# Fitting a nanobody to a DUF4352 protein

How do you cover hydrophobic side chains when charged ones sit right beside them? This site on the DUF4352 domain-containing protein from *Dokdonella* mixes leucine, valine and phenylalanine with lysine, arginine and glutamate. Burying the first group is generally favorable, while taking water away from the second has a cost.

Target sequence: MIAQSLRRVGWRQWVWVVIGLALIVLMRKNMLSYDERLAPLPVHGALEQRVVGRTFAVTVKGFRLARSYKTAGGWVSRQQTLVLKTPGIWMSTVVSLEAFQQPVGAVSARVRAADGSYYTAGASDRPTVKGVNLTGEPVLPGLPQNGAYFFELPPAQLVGAHLEFFTAPHVPGSNDALVDIDLGLDKAKVDELVAKAPDEVSLLP

Starting nanobody: DVQLQESGGGLVQAGGSLRLSCAASGSTIDNYDVGWWRQAPGKEREFVARIYGNALTYLADSVKGRFTISIDSAENTLALQMNRLKPEDTAVYYCFAVDIFEYWGQGTQVTVSS

Co-folded model of the target and the binder:
């Protein structure tokens, strides 16, 4: 009698534990499905908005076009300054990066054109601005890391372009750390920005 | 370096107008993405208006149709024309400029009485 009563009470408690665990699993599945539905396009076009990804957040504070940069010559050039020209146009973007609970490896940036072409920041070693370039720099928790990315691309590719941020080369099935920002650029806006782009921007201290 | 100095703030009646000015020195204002932010007491700093590349203007929804942002390249100044002011527009207004570094003015107080 007592042993059966204790066994029955144990079985009833076990049933409730199983139900509770099942509810937790179900809630977790719903949360994951909901997150996956929202992940592909988290932000439409709002510069100055803090965009929260899975492992880091990014705020795009501005972007500028330039026809050339003037920078320090470095080890490759015998001159003390170097003018970086391009057959297309230079674009800089100033951002703030935050890691949440753990350090994040270097956050890469690219421009995704409307036709699907990619223009990755730092694909060459140019321009190099000490203490400013975010390419190749890890992101630490607790303090926002401010800096810039630099892109070289044809001006027409800015029409309908997006600015994307990610922590590693994109791997199949991984959307975990991709942040996508619509720049909101139509042809008329791009033409105006290009027309007003300065001929040379100095990156010298 | 660019230095930014705001002016034109003050006390105004609801429905009135003010024109804020931001004088740039040490560099040409045309070299920067420029704009205005504001901060009301006890609130986070809030975007008001921006000019990208001396060309594209964006305004916050709360001020659209009432505020106008412009650059005067000859005077090296950024302006914010504020019309039909509301008590909710009461804040410290900051001038802001970005090239690859950020530059901020000291702020100017705007107070709109009801």
């Amino acid at each position: 009698m007592i042993a059966q009563s204790l066994r029955r009470v144990g079985w009833r408690q076990w049933v409730w534990v199983v139900i509770g665990l099942a509810l937790i699993v179900l809630m977790r599945k719903n949360m994951l499905s909901y997150d996956e539905r929202l992940a592909p396009l988290p932000v439409h076009g709002a510069l100055e908005q803090r965009v929260v990804g899975r492992t880091f957040a990014v705020t795009v504070k501005g972007f500028r076009l330039a026809r050339s940069y003037k920078t320090a010559g470095g080890w490759v050039s015998r001159q003390q300054t170097l003018v970086l020209k391009t057959p297309g146009i230079w674009m800089s973007t100033v951002v703030s990066l935050e890691a949440f609970q753990q350090p994040v490896g270097a956050v890469s940036a690219r421009v995704r054109a409307a036709d699907g072409s990619y223009y990755t920041a730092g694909a060459s070693d140019r321009p190099t601005v000490k203490g400013v370039n975010l390419t190749g720099e890890p992101v630490l928790p607790g303090l926002p890391q401010n800096g810039a990315y630099f892109f070289e691309l044809p001006p027409a590719q800015l029409v309908g372009a997006h600015l994307e941020f990610f922590t590693a080369p994109h791997v199949p099935g991984s959307n975990d750390a991709l942040v996508d920002i619509d720049l909101g650029l139509d042809k008329a806006k791009v033409d105006e920005l290009v027309a007003k782009a300065p001929d040379e921007v100095s990156l010298l201290p | 370096d660019v230095q930014l100095q705001e002016s034109g703030g003050g006390l105004v009646q609801a429905g009135g107008s003010l024109r804020l000015s931001c004088a740039a020195s040490g560099s040409t204002i045309d070299n920067y993405d420029v704009g205005w932010w504001r901060q009301a007491p006890g609130k986070e700093r809030e975007f008001v208006a921006r000019i990208y590349g001396n060309a594209l203007t964006y305004l916050a929804d709360s001020v659209k149709g009432r505020f106008t942002i412009s650059i005067d390249s000859a005077e090296n100044t950024l302006a914010l024309q504020m019309n039909r002011l509301k008590p909710e527009d009461t804040a410290v207004y900051y001038c802001f400029a970005v090239d690859i570094f950020e530059y901020w003015g000291q702020g100017t107080q705007v107070t709109v009485s009801s």

All structures and shifts in binding here are predictions, not measurements. Numbering runs sequentially along each chain, without an antibody scheme. Each variant is made from and compared with the parent, meaning the best design so far.

## 1. G53L

The modelled interface deteriorates with leucine in place of the binder's CDR2 glycine. Neither this variant nor the starting nanobody can be placed reliably on the target, so contacts cannot explain the result. Gly53 stays.

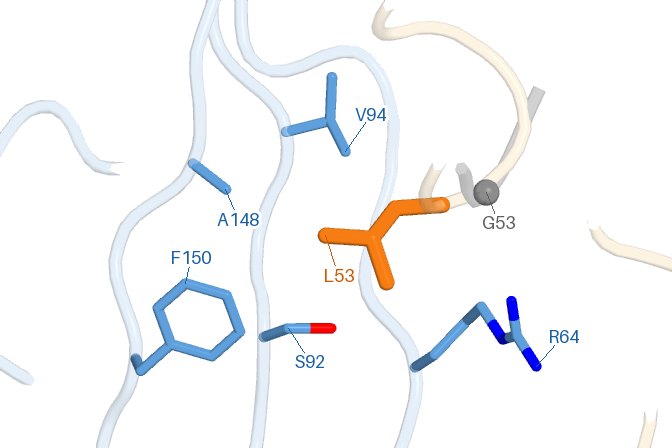
G53L near target Arg64, Val94 and Phe150, with the old binder laid onto the new pose, the old side chain gray, the new one orange and target residues blue. Dashes in these pictures mark polar contacts in a single prediction; a bond that most other predictions lack is treated as absent in the text.

## 2. R50I

Isoleucine at this CDR2 position improves the modelled interface greatly. The nanobody now takes up a credible pose, with its Ile50 against target Glu48. Possibly a compact, neutral side chain fits where a long, charged one is awkward. This variant becomes the parent.

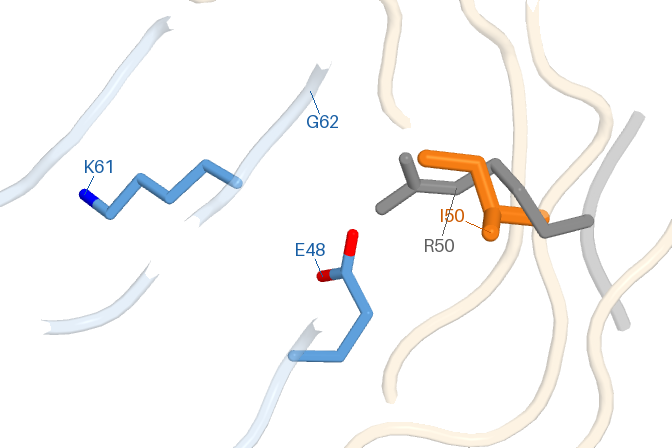
R50I beside target Glu48, Lys61 and Gly62.

## 3. Y58Q + D99L

With this pair, the modelled interface deteriorates sharply. In the parent, CDR2 Tyr58 rests on target Leu47 and Glu48, while CDR3 Asp99 only grazes target Arg64 and Val94. The variant has no dependable pose. Losing the aromatic packing is a plausible cause, but either change could be responsible, and neither is kept.

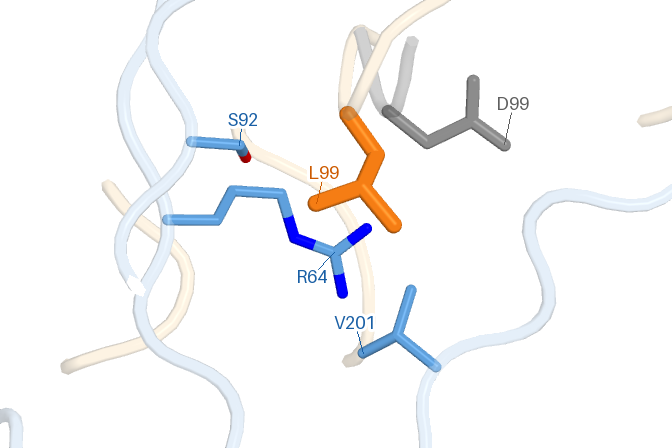
D99L near target Arg64, Ser92 and Val201, with the variant laid onto the parent's pose.

## 4. N31D + I100F

The modelled interface improves. In CDR1, binder residue 31 hydrogen-bonds to target Arg64 through its backbone both before and after. In CDR3, Phe100 keeps isoleucine's contacts with target Val132, Phe150 and Leu203 and also reaches Ser92 and Val201.

The ring may fill this hydrophobic patch more fully, and aspartate may complement the nearby arginine, but the pair does not separate those effects. Both changes carry forward.

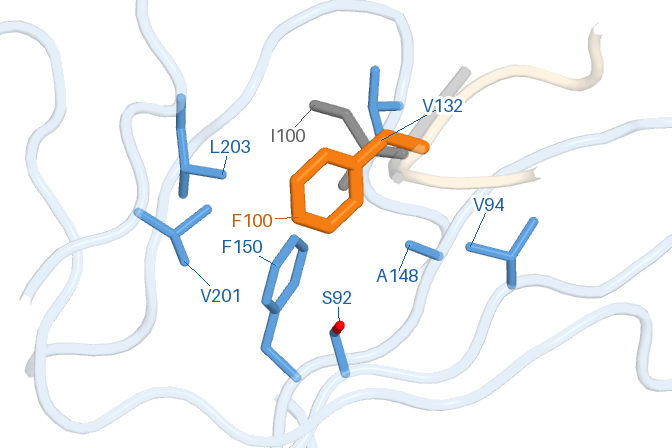
I100F among target Ser92, Val132, Phe150, Val201 and Leu203.

## 5. F100Y

Adding a hydroxyl to this CDR3 ring makes the modelled interface deteriorate. Tyr100 still meets target Val132, Phe150 and Leu203, but trades Ser92 and Val201 for Ala148. Binder Ile50 and Tyr58 also lose their packing on target Glu48. A polar tip may sit poorly in this greasy patch and shift the nanobody. Phe100 stays.

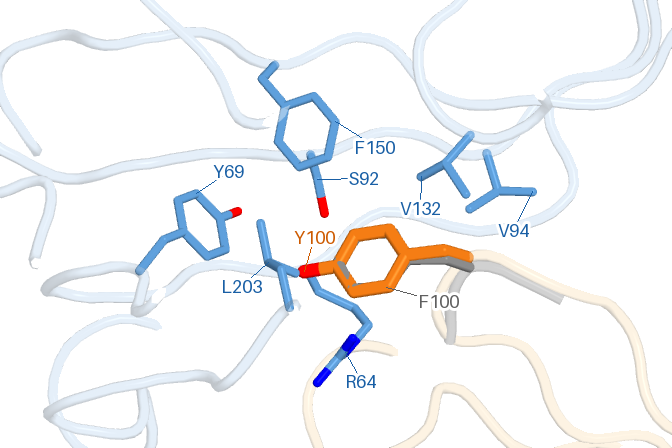
F100Y with target Ser92, Val132, Phe150 and Leu203.

## 6. I50R

When arginine returns to CDR2, the modelled interface deteriorates badly. Its contacts look attractive: Arg50 packs against target Glu48, forms a salt bridge with it and hydrogen-bonds to the backbone of target Lys61. Elsewhere, binder Phe100 gains target Ala148, while binder Tyr58 loses Glu48.

One reading is that the new polar bonds fail to repay the cost of desolvating and accommodating arginine. A salt bridge alone is no guarantee of a gain, and Ile50 is retained.

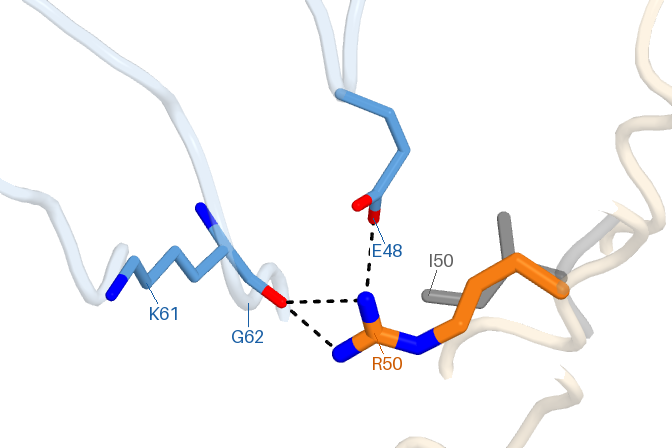
I50R next to target Glu48, Lys61 and Gly62.

## 7. F100I + F101Y

These CDR3 changes leave the modelled interface about level. Binder Ile100 gives up target Ser92 and Val201, and residue 101 touches target Val132 with either ring. Meanwhile, target Arg64 gains a hydrogen bond from the backbone of binder Tyr32 and a salt bridge with binder Asp33.

Those gains may offset the lost packing, or phenylalanine may have little advantage over isoleucine. The parent is unchanged.

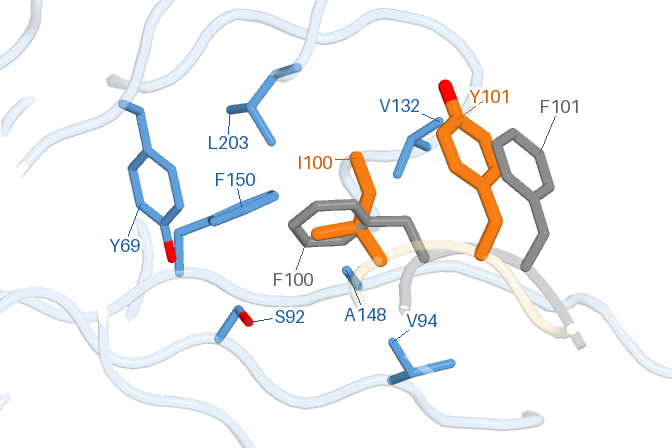
F100I + F101Y near target Ser92, Val132, Phe150 and Leu203.

## 8. D33M

The modelled interface deteriorates severely with methionine in CDR1. The parent's Asp33 hydrogen-bonds to the backbone of target Phe63 and lies against Arg64, whereas the variant cannot be placed with confidence. Methionine is longer and lacks the carboxylate, so it probably removes a polar anchor. Asp33 stays.

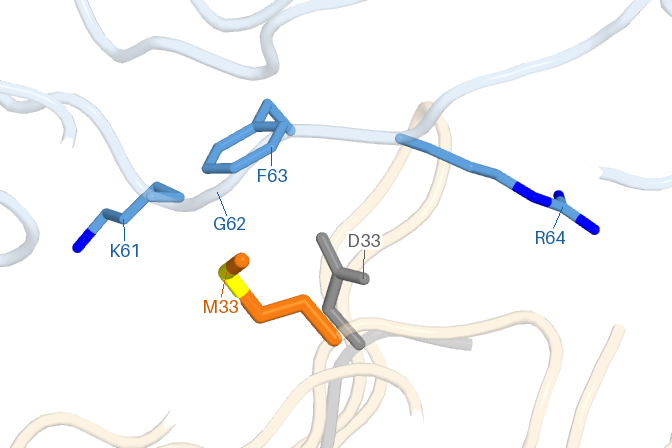
D33M beside target Phe63 and Arg64.

## 9. D31F + Y52I

Together, these changes cause a large deterioration in the modelled interface. In the parent, CDR1 Asp31 bonds through its backbone to target Arg64. CDR2 Tyr52 covers target Leu47, Gly62 and Phe63 and hydrogen-bonds to Glu48.

No reliable pose survives. Since a backbone bond can in principle outlast a side-chain swap, losing Tyr52 is the likelier cause, though this pair cannot establish that. Both changes are dropped.

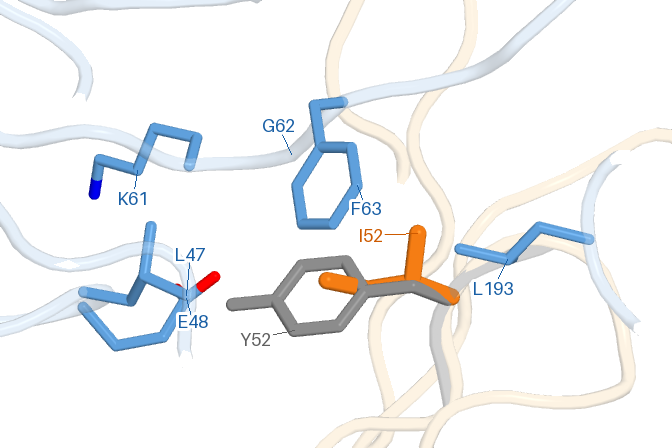
Y52I near target Leu47, Glu48 and Phe63, with the variant superimposed on the parent's pose.

## 10. Y52Q

With glutamine at binder position 52, the modelled interface deteriorates steeply, and the pose becomes uncertain. Glutamine could in principle hydrogen-bond to target Glu48, but it lacks the broad ring that lies over Leu47, Gly62 and Phe63. Polarity alone seems insufficient, so Tyr52 remains.

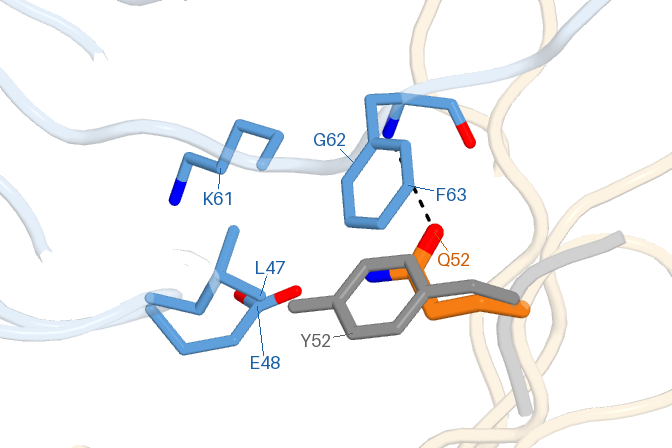
Y52Q with target Leu47, Glu48, Gly62 and Phe63.

## 11. D33Y

Tyrosine at this CDR1 position makes the modelled interface deteriorate greatly, leaving no trustworthy pose. Its hydroxyl sits much farther out than aspartate's carboxylate, probably too far to reproduce the bond to the backbone of target Phe63. The parent stands.

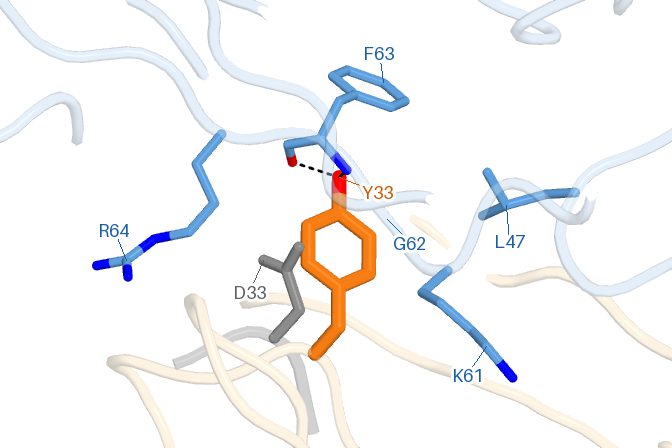
D33Y near target Gly62, Phe63 and Arg64.

## 12. D33H

The modelled interface deteriorates heavily with histidine too, and the binder's placement is again unresolved. Histidine is polar and smaller than tyrosine, yet it fares poorly. With methionine, these results suggest that the spot by target Phe63 and Arg64 suits a short, negatively charged acceptor. Binder Asp33 is kept.

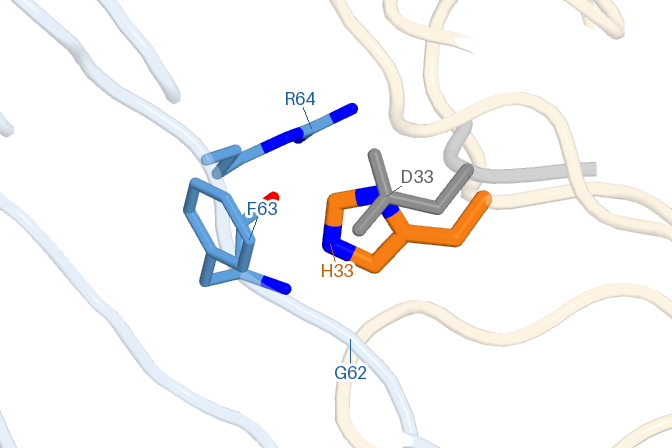
D33H alongside target Gly62, Phe63 and Arg64.

## 13. V98L

Lengthening this CDR3 side chain improves the modelled interface. Leu98 keeps valine's contact with target Val94 and extends to target Lys61, whose hydrocarbon stem plausibly offers a nonpolar surface. Binder Leu56 also picks up target Phe63, and binder Phe100 exchanges target Val201 for Ala148. This variant becomes the parent.

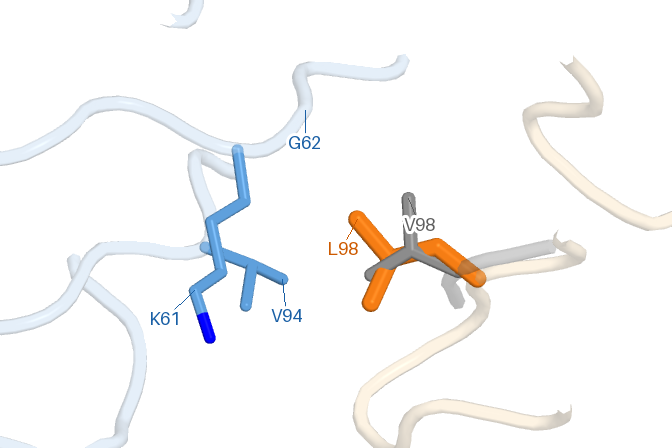
V98L by target Lys61, Gly62 and Val94.

## 14. Y58F + E102R

Here the modelled interface deteriorates sharply. CDR2 Phe58 preserves tyrosine's packing on target Leu47 and Glu48. In CDR3, however, the salt bridge from Glu102 to target Lys61 gives way to a positive arginine close to that lysine. Repulsion is the natural inference, although the missing hydroxyl may contribute. Neither change is kept.

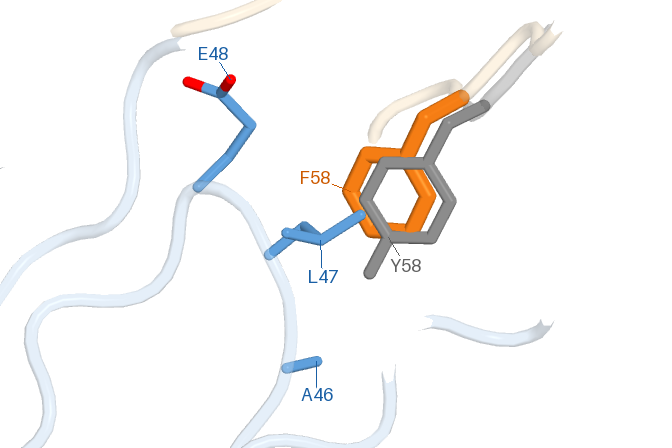
Y58F beside target Ala46, Leu47 and Glu48.

## 15. F101Y

The modelled interface is essentially unchanged. In the current parent, CDR3 Phe101 has no consistent contact with the target, and Tyr101 merely brushes target Lys130 and Val132. The position appears peripheral enough to tolerate a hydroxyl. The parent keeps Phe101.

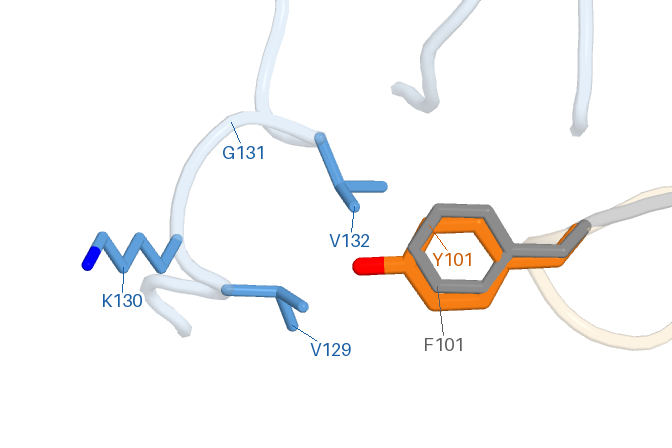
F101Y near target Lys130 and Val132.

## 16. Y52N

Asparagine at this CDR2 position brings a major deterioration of the modelled interface. Asn52 touches target Phe63 and hydrogen-bonds to its backbone, but loses tyrosine's contacts with Leu47, Gly62 and Glu48. Binder Tyr58 leaves target Glu48, gaining Phe63 and a hydrogen bond to the backbone of Leu183. These new bonds apparently cannot replace what tyrosine provides, and Tyr52 stays.

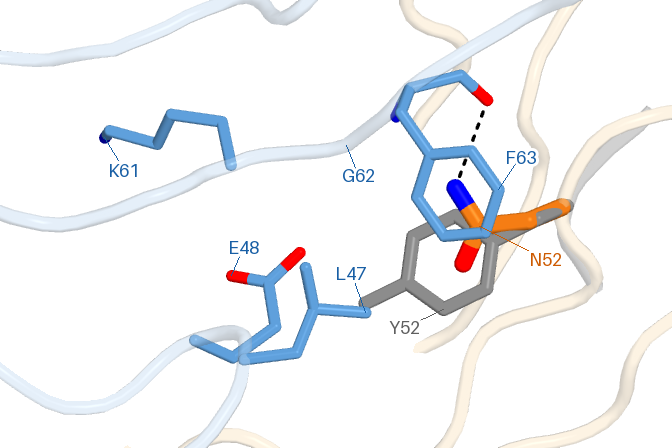
Y52N among target Leu47, Glu48, Gly62 and Phe63.

## 17. G53A + F100W

With both residues enlarged, the modelled interface deteriorates. CDR2 Gly53 only skims target Phe63, Leu193 and Lys196, whereas Ala53 presses on target Arg64. CDR3 Trp100 retains target Ser92, Ala148, Phe150 and Leu203 and adds Val94 and Val132.

The added contacts do not explain the loss. Tryptophan may crowd the patch, or CDR2 may need glycine's flexibility, which would also fit G53L. Neither change is kept.

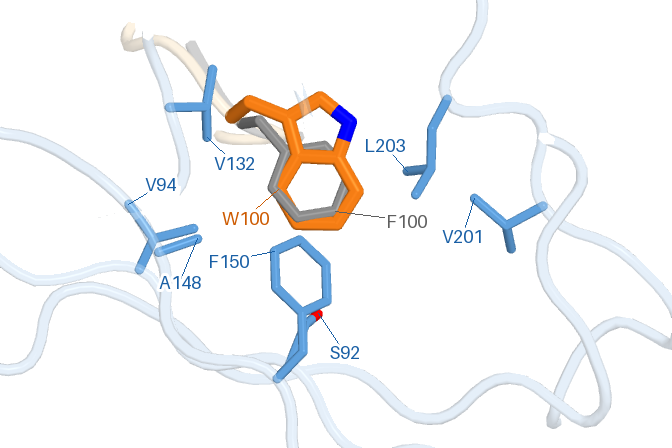
F100W with target Ser92, Val94, Val132, Phe150 and Leu203.

## The resulting design

The best design overall is variant 13, carrying N31D + R50I + V98L + I100F. Its modelled interface is greatly improved over the start, and its pose is confidently predicted.

Final sequence: DVQLQESGGGLVQAGGSLRLSCAASGSTIDDYDVGWWRQAPGKEREFVAIIYGNALTYLADSVKGRFTISIDSAENTLALQMNRLKPEDTAVYYCFALDFFEYWGQGTQVTVSS

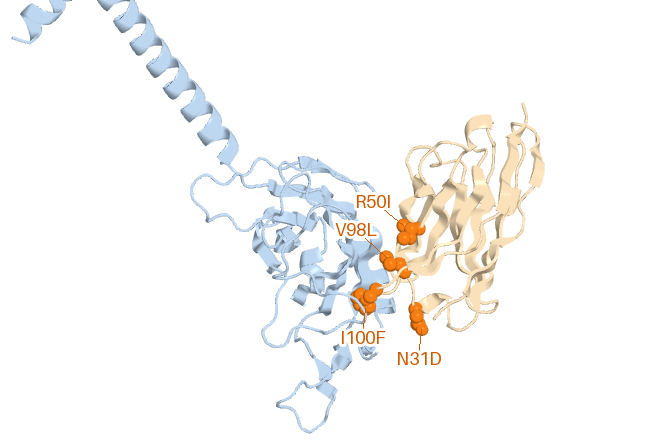
The final complex, with the target pale blue, the binder pale orange and side chains that differ from the start as orange spheres.

## What this target wants

The predictions favor a binder that meets the target strand from Lys61 to Arg64 with specific side chains. Binder Asp33 supplies a short acceptor for the backbone of target Phe63, while binder Tyr52 combines aromatic packing with a hydrogen bond to target Glu48. Every replacement tried at either position is far worse.

Around them, the models prefer hydrophobic binder residues: Ile50 against target Glu48, Leu98 across target Lys61 and Val94, and Phe100 on the patch around target Phe150 and Leu203, where isoleucine may also serve. Keeping a ring at binder position 58, an acid at 102 and glycine at 53 looks prudent, though that evidence comes mostly from paired changes.

The predictions argue against arginine at binder position 50, tyrosine at 100 and, probably, a positive charge facing target Lys61. They favor side chains that fit the existing pose over ones that simply add contacts.